# Reshaping a helical minibinder against D-ribose pyranase

A phenylalanine closes the chain of D-ribose pyranase from *Actinobacillus pleuropneumoniae* serotype 7, offering an aromatic ring at a site otherwise rich in small and polar residues. A 65-residue minibinder meets this site with two helices.

Target sequence: MKKTAVLNAQLSGVIASLGHTDGLTICDAGLPIPSEQQCVDLALTKGIPSFLSTLEVVLTELFVERILLAEEIKQANPTIEQQLLEMINKLAQTQGRQIEIEYVVHSEFKQRSNQAKAVVRTGECSPYANVILYSGVPF

Starting binder: REELIREAEWIRRMIVPTERKIRRARRYLARDPGSEMLWAYLRRLERGRRNLVRWYEEVAAEVAS

Backbone model:
């Protein structure tokens, strides 16, 4: 019998509920989240969970058609950007569908994130470690 | 109490689209029953639905107490 923490069960439910083209934001600890937006707050302490470990888990359960990143990640956090893109490339291969990658300035990223169905907050402290995943279907 | 009612409604709103996705996946599987990808997708959706229903029931019990 698998053990499931309440937070993991909530995340599992949120992922299952995403309709085609709904967005799910995975964010660092500092991204502003409107009080009325649905938030799965996973942050335990500084750096835990990391952005990349959280992203890796979510990508095992989500079929993704498009992602959105802030342009600023390219200069301010290229290491996380590179590893994120490697994960996205692997997912595109395993799911059998290309994933579109869009960059916008961070102010626009924040506005797009406010429209997402839910936000997953991590303990990540490095800058611009945020992505919006847009749900697709495998058929 | 007001917070719990809002949480219950939030969970309930997630169950409906999940059930819609499950019904759609089953229709596609009827036409392609050998698709391992579609079976894995359906299993993940059913797990997600069970988790949502369990949490809804827990929150609803708190509202009633």
């Amino acid at each position: 019998m698998k053990k499931t923490a309440v937070l993991n069960a909530q995340l599992s439910g949120v992922i299952a509920s995403l309709g085609h083209t709904d967005g799910l934001t995975i964010c660092d600890a500092g991204l502003p989240i409107p009080s009325e937006q649905q938030c799965v707050d996973l942050a335990l302490t500084k750096g835990i969970p990391s952005f990349l470990s959280t992203l890796e888990v979510v990508l095992t359960e989500l079929f993704v058609e498009r992602i959105l990143l802030a342009e600023e990640i390219k200069q301010a956090n290229p290491t996380i950007e590179q590893q994120l893109l490697e994960m996205i490339n692997k997912l595109a291969q395993t799911q059998g569908r290309q994933i579109e990658i869009e960059y916008v300035v961070h102010s626009e990223f924040k506005q797009r994130s406010n429209q997402a169905k839910a936000v997953v907050r991590t303990g990540e402290c490095s800058p611009y470690a945020n992505v919006i995943l847009y749900s697709g279907v495998p058929f | 109490r007001e917070e719990l009612i809002r949480e219950a409604e939030w969970i309930r709103r997630m169950i409906v689209p999940t059930e819609r996705k499950i019904r759609r996946a089953r229709r596609y599987l009827a036409r392609d029953p050998g698709s391992e990808m579609l079976w894995a997708y359906l299993r993940r959706l059913e797990r997600g639905r069970r988790n949502l229903v369990r949490w809804y029931e827990e929150v609803a019990a708190e509202v009633a107490s």

All structures and binding outcomes here are computed, and none has been measured. Each candidate is built from and compared with the reference, the best design so far.

## 1. Tyr28→His + Val63→Leu

Binder Tyr28 rests against the target's terminal Phe139, while binder Val63 has no lasting target contact. The predicted effect is neutral, and the starting design remains the reference.

His28 still meets Phe139, suggesting that a smaller ring suffices. Elsewhere, the salt bridge from binder Arg47 to target Glu61 disappears, while binder Met37 and Tyr41 reach target Phe63.

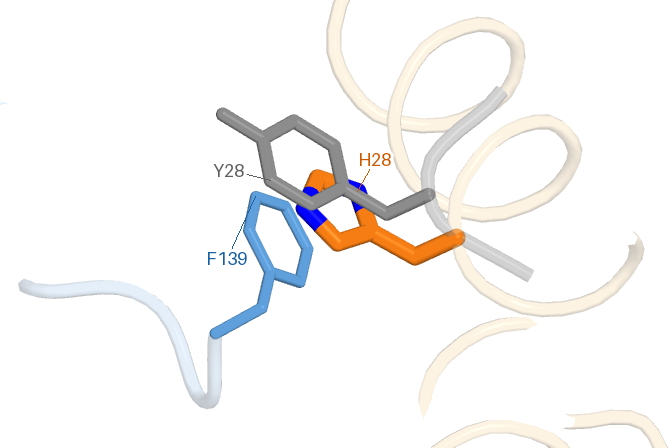
Tyr28→His beside target Phe139, with the old side chain gray, the new one orange and the target blue. Each close-up shows one of several predicted models, with close polar atoms joined by dashes; the text counts only contacts that most of the models share.

## 2. Trp10→Phe + Asn51→Arg

Binder Trp10 lies against target Gln38 and hydrogen-bonds to it. Binder Asn51 touches target Ala9 and hydrogen-bonds to target Ser12. The pair is expected to hurt and is dropped.

Phe10 keeps the contact but lacks a side-chain hydrogen-bond donor. Arg51 retains the old partners and adds a salt bridge to target Glu61, while binder Lys21 stops packing against target Leu18. Either replacement could be responsible, and an added salt bridge evidently does not guarantee a gain.

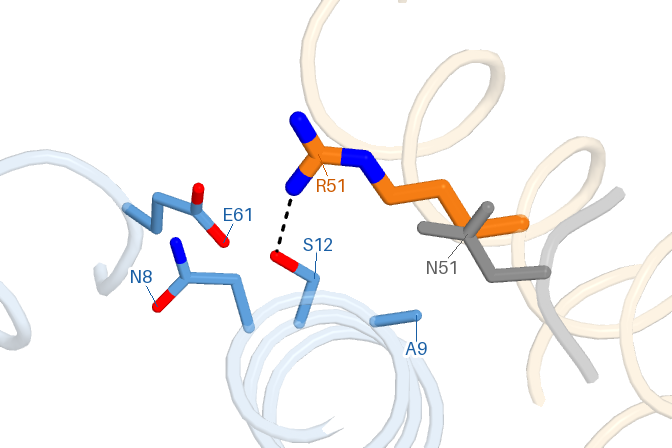
Asn51→Arg with target Asn8, Ala9, Ser12 and Glu61.

## 3. Arg24→Phe + Trp55→Leu

Binder Arg24 leans on target Phe139, and binder Trp55 on target Gln10. Predicted binding hardly changes, so the reference stays.

Phe24 keeps its partner, and Leu55 covers target Ala9 as well as Gln10. Nonpolar packing seems able to stand in for the original contacts.

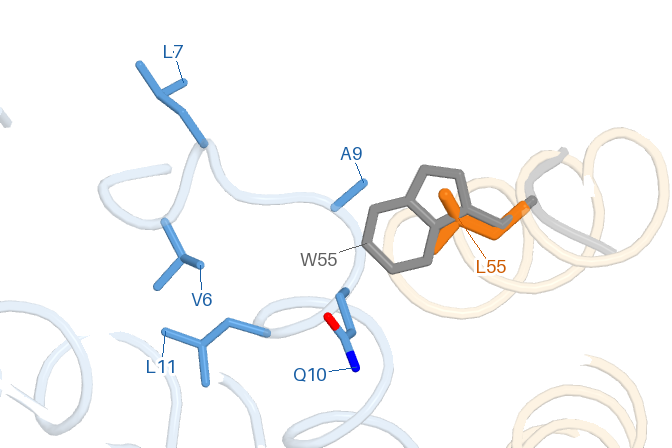
Trp55→Leu with target Val6, Leu7, Ala9, Gln10 and Leu11.

## 4. Leu38→Tyr + Arg47→Thr

Binder Leu38 touches target Phe139. Binder Arg47 forms a salt bridge with target Glu61 and a hydrogen bond with target Ser12. These replacements are expected neither to help nor to hurt, and are set aside.

Tyr38 spans target Pro138 and Phe139, but binder Tyr28 loses Phe139. Thr47 gives up arginine's polar links and settles against target Thr4. Gains and losses may cancel.

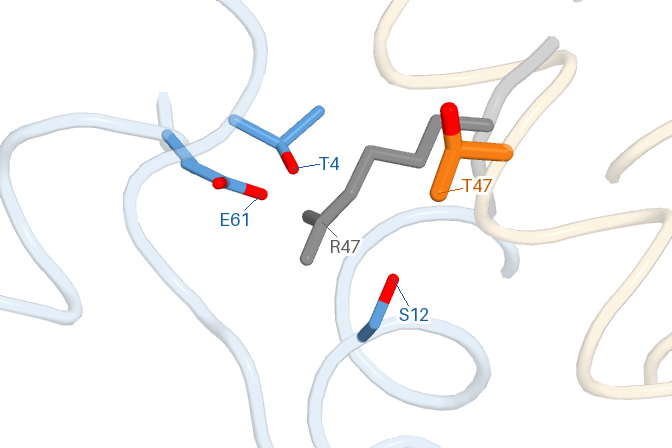
Arg47→Thr with target Thr4, Ser12 and Glu61.

## 5. Met37→Val + Arg47→Asn

Binder Met37 sits against target Pro138, and binder Arg47 links to target Ser12 and Glu61. The prediction is level with the reference, which is retained.

The shorter Val37 only grazes Pro138, while Asn47 hydrogen-bonds to target Lys2 and Thr4. Alternative partners near the start of the target chain may make the salt bridge dispensable.

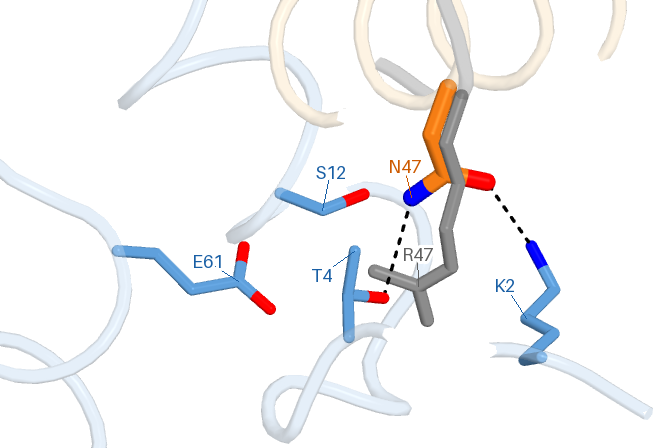
Arg47→Asn with target Lys2, Thr4, Ser12 and Glu61.

## 6. Pro17→Ala + Glu19→Asp

In the binder's first helix, Pro17 brushes target Ser17 and Lys117, and Glu19 has no stable target partner. The predicted effect is positive, making this the new reference.

Ala17 only skims Ser17, Asp19 stays off the interface, and binder Thr18 loses its hydrogen bond to the Ser17 backbone. The contacts do not explain the gain. Proline interrupts helical hydrogen bonding, so alanine may steady the helix, although its effect cannot be separated from that of Asp19.

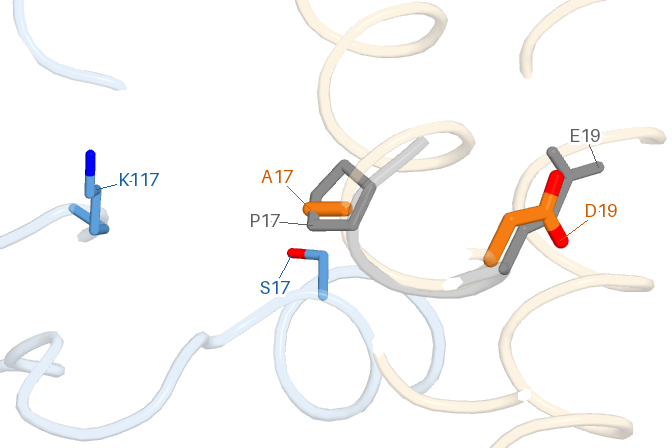
Pro17→Ala + Glu19→Asp with target Ser17 and Lys117.

## 7. Trp10→Asn + Ala25→Phe

Binder Trp10 engages target Gln38, whereas binder Ala25 scarcely reaches target Phe139. No appreciable change is predicted, and neither replacement is kept.

Asn10 largely lets go of Gln38. Phe25 lies against target Pro138 and Phe139, but binder Arg24 and Leu38 lose Phe139. The new ring may simply take over surface that was already covered.

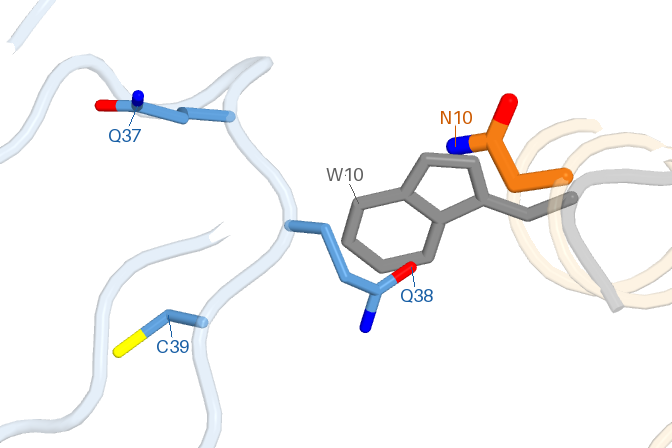
Trp10→Asn with target Gln37, Gln38 and Cys39.

## 8. Trp10→Arg + Tyr28→His

The binder's Trp10 and Tyr28 contact target Gln38 and Phe139, respectively. This combination is expected to help, and both replacements enter the reference.

Arg10 lies along Gln38, and His28 stays on Phe139. A long, flexible side chain with a polar tip plausibly suits the glutamine. His28 appeared in a neutral pair earlier, which hints at a role for Arg10, but the different backgrounds leave the credit unsettled.

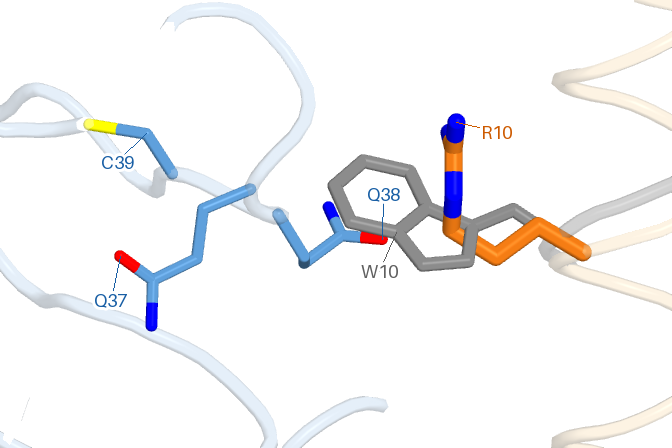
Trp10→Arg with target Gln37, Gln38 and Cys39.

## 9. Ile11→Val + Glu58→Asp

Neither Ile11 nor Glu58 of the binder touches the target consistently. Shortening both has a positive predicted effect, and this candidate becomes the reference.

The new residues also stay off the interface, but binder Trp55 now reaches target Val14. A small adjustment in how the helices sit could account for this, through either replacement.

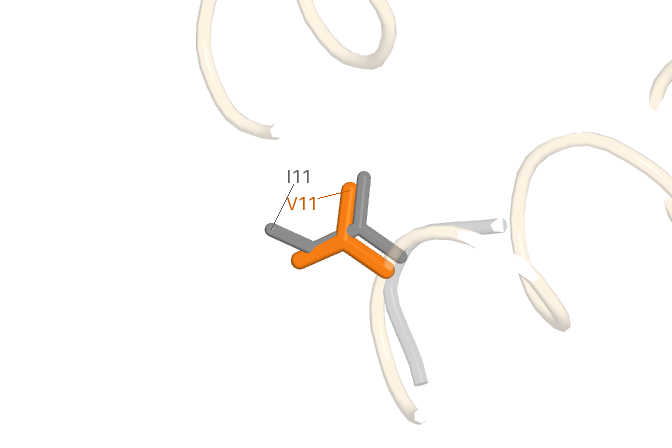
Ile11→Val, with no target residue near enough to be drawn.

## 10. Arg44→Gln + Leu52→His

Binder Arg44 lies against target Glu61, and binder Leu52 covers target Gly13. The predicted effect is strongly negative, so the reference stands.

Both new residues keep those contacts and add hydrogen bonds to the target backbone, Gln44 at Thr60 and His52 at Gly13. Binder Arg10 loses a hydrogen bond to target Gln38. Glycine allows close packing, and burying a polar histidine there may cost more in lost hydration than a hydrogen bond repays. Gln44 could also contribute.

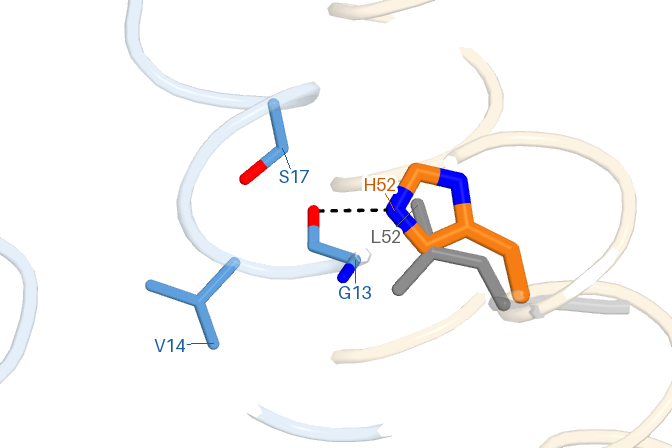
Leu52→His with target Gly13, Val14 and Ser17.

## 11. His28→Ile + Asn51→Leu

Binder His28 contacts target Phe139, while binder Asn51 meets target Ala9 and Ser12. Binding is expected to stay much the same, and the reference is unchanged.

Ile28 still touches Phe139, so a ring appears optional. Leu51 keeps Ala9 but cannot hydrogen-bond to Ser12. New contacts from binder Met37 to target Phe63 and Gln95 may offset that loss.

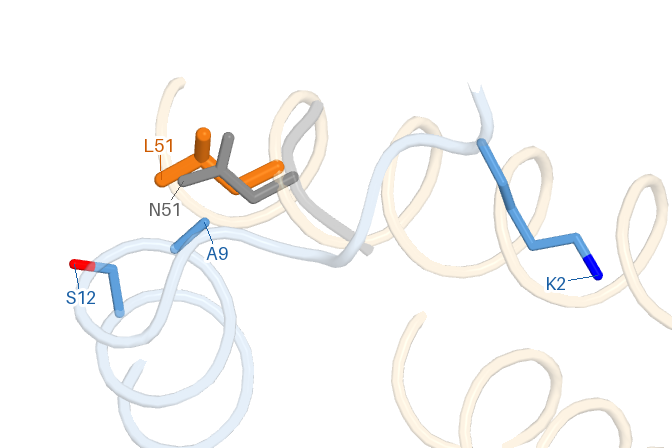
Asn51→Leu with target Lys2, Ala9 and Ser12.

## 12. Ala17→His + Leu45→Met

Binder Ala17 grazes target Ser17, and binder Leu45 fits against target Ala16. Together the replacements are expected to hurt badly, and both are discarded.

His17 remains peripheral, while Met45 hardly reaches Ala16. Binder Arg47 loses its salt bridge, and binder Trp55 loses target Val14. Branched leucine may fit the small alanine better than flexible methionine does, though histidine could also weaken the first helix.

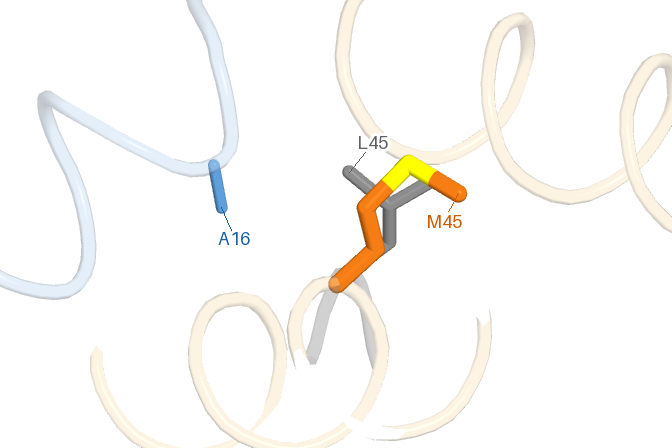
Leu45→Met beside target Ala16.

## 13. His28→Ile + Trp55→Asn

Binder His28 touches target Phe139, and binder Trp55 spreads over target Gln10, Val14 and Gln38. A large negative effect is predicted, leaving the reference in place.

Ile28 holds its contact, but Asn55 merely brushes target Ala9 and Gln10. Since Ile28 was tolerated in candidate 11, suspicion falls on the small, polar Asn55, although it is not tested alone.

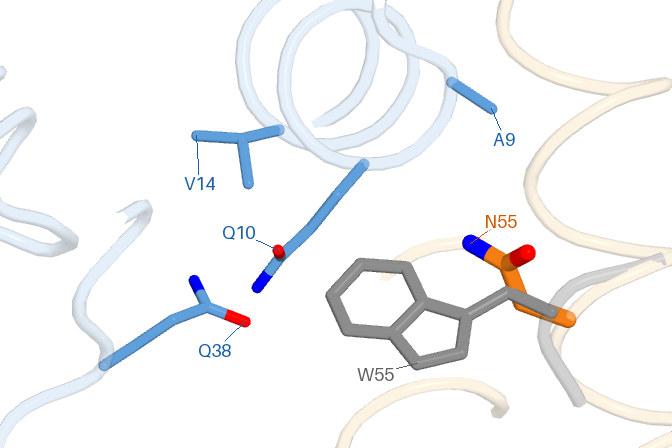
Trp55→Asn with target Ala9, Gln10, Val14 and Gln38.

## 14. Arg44→His + Trp55→Thr

Binder Arg44 rests on target Glu61, and binder Trp55 on target Gln10, Val14 and Gln38. The predicted effect is roughly neutral, and the pair is not adopted.

His44 keeps Glu61 and hydrogen-bonds to the backbone of target Thr60, while Thr55 makes no lasting target contact. Lost tryptophan packing therefore cannot by itself explain candidate 13. His44 may compensate here, or asparagine may be particularly unsuited to position 55.

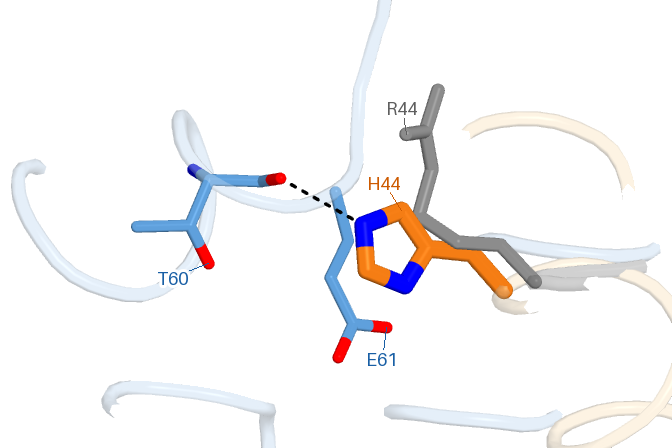
Arg44→His with target Thr60 and Glu61.

## The resulting design

Candidate 9 is the best overall, carrying Trp10→Arg + Ile11→Val + Pro17→Ala + Glu19→Asp + Tyr28→His + Glu58→Asp. It is predicted to bind far better than the start, with a confidently modelled interface.

Final binder: REELIREAERVRRMIVATDRKIRRARRHLARDPGSEMLWAYLRRLERGRRNLVRWYEDVAAEVAS

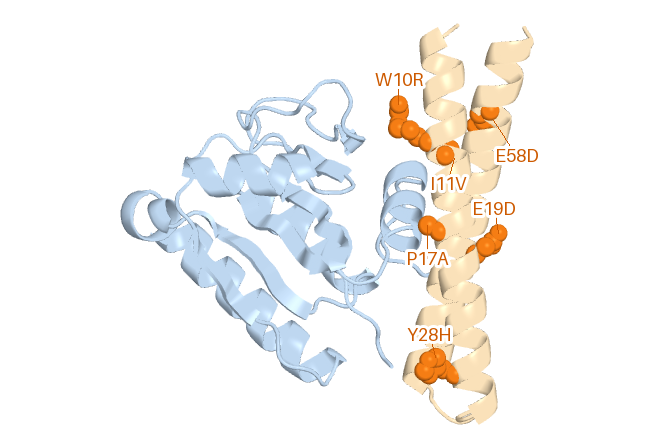
The final complex, with the target pale blue, the binder pale orange and the changed side chains as orange spheres.

## What this target wants

The predictions favor nonpolar packing over the target's small helical residues, with binder Leu45 on Ala16 and binder Leu52 on Gly13. The binder's Met14, Thr18 and Lys21 cover the neighboring surface but were never varied.

Around target Pro138 and Phe139, binder positions 24, 28, 37 and 38 accept varied side chains alongside Tyr41, and extra aromatic bulk brings no predicted gain. The favored binder has arginine at 10 facing target Gln38, helix-friendly alanine at 17, and the shorter Val11, Asp19 and Asp58 away from the interface. It retains Trp55, although leucine and threonine are tolerated in particular pairs. The polar links of binder Arg47 and Asn51 appear exchangeable.

The predictions argue most strongly against binder His52 with Gln44, Met45 with His17, and Asn55 with Ile28, and also against Arg51 with Phe10. Overall, they favor preserving the central leucine packing over adding hydrogen bonds or salt bridges.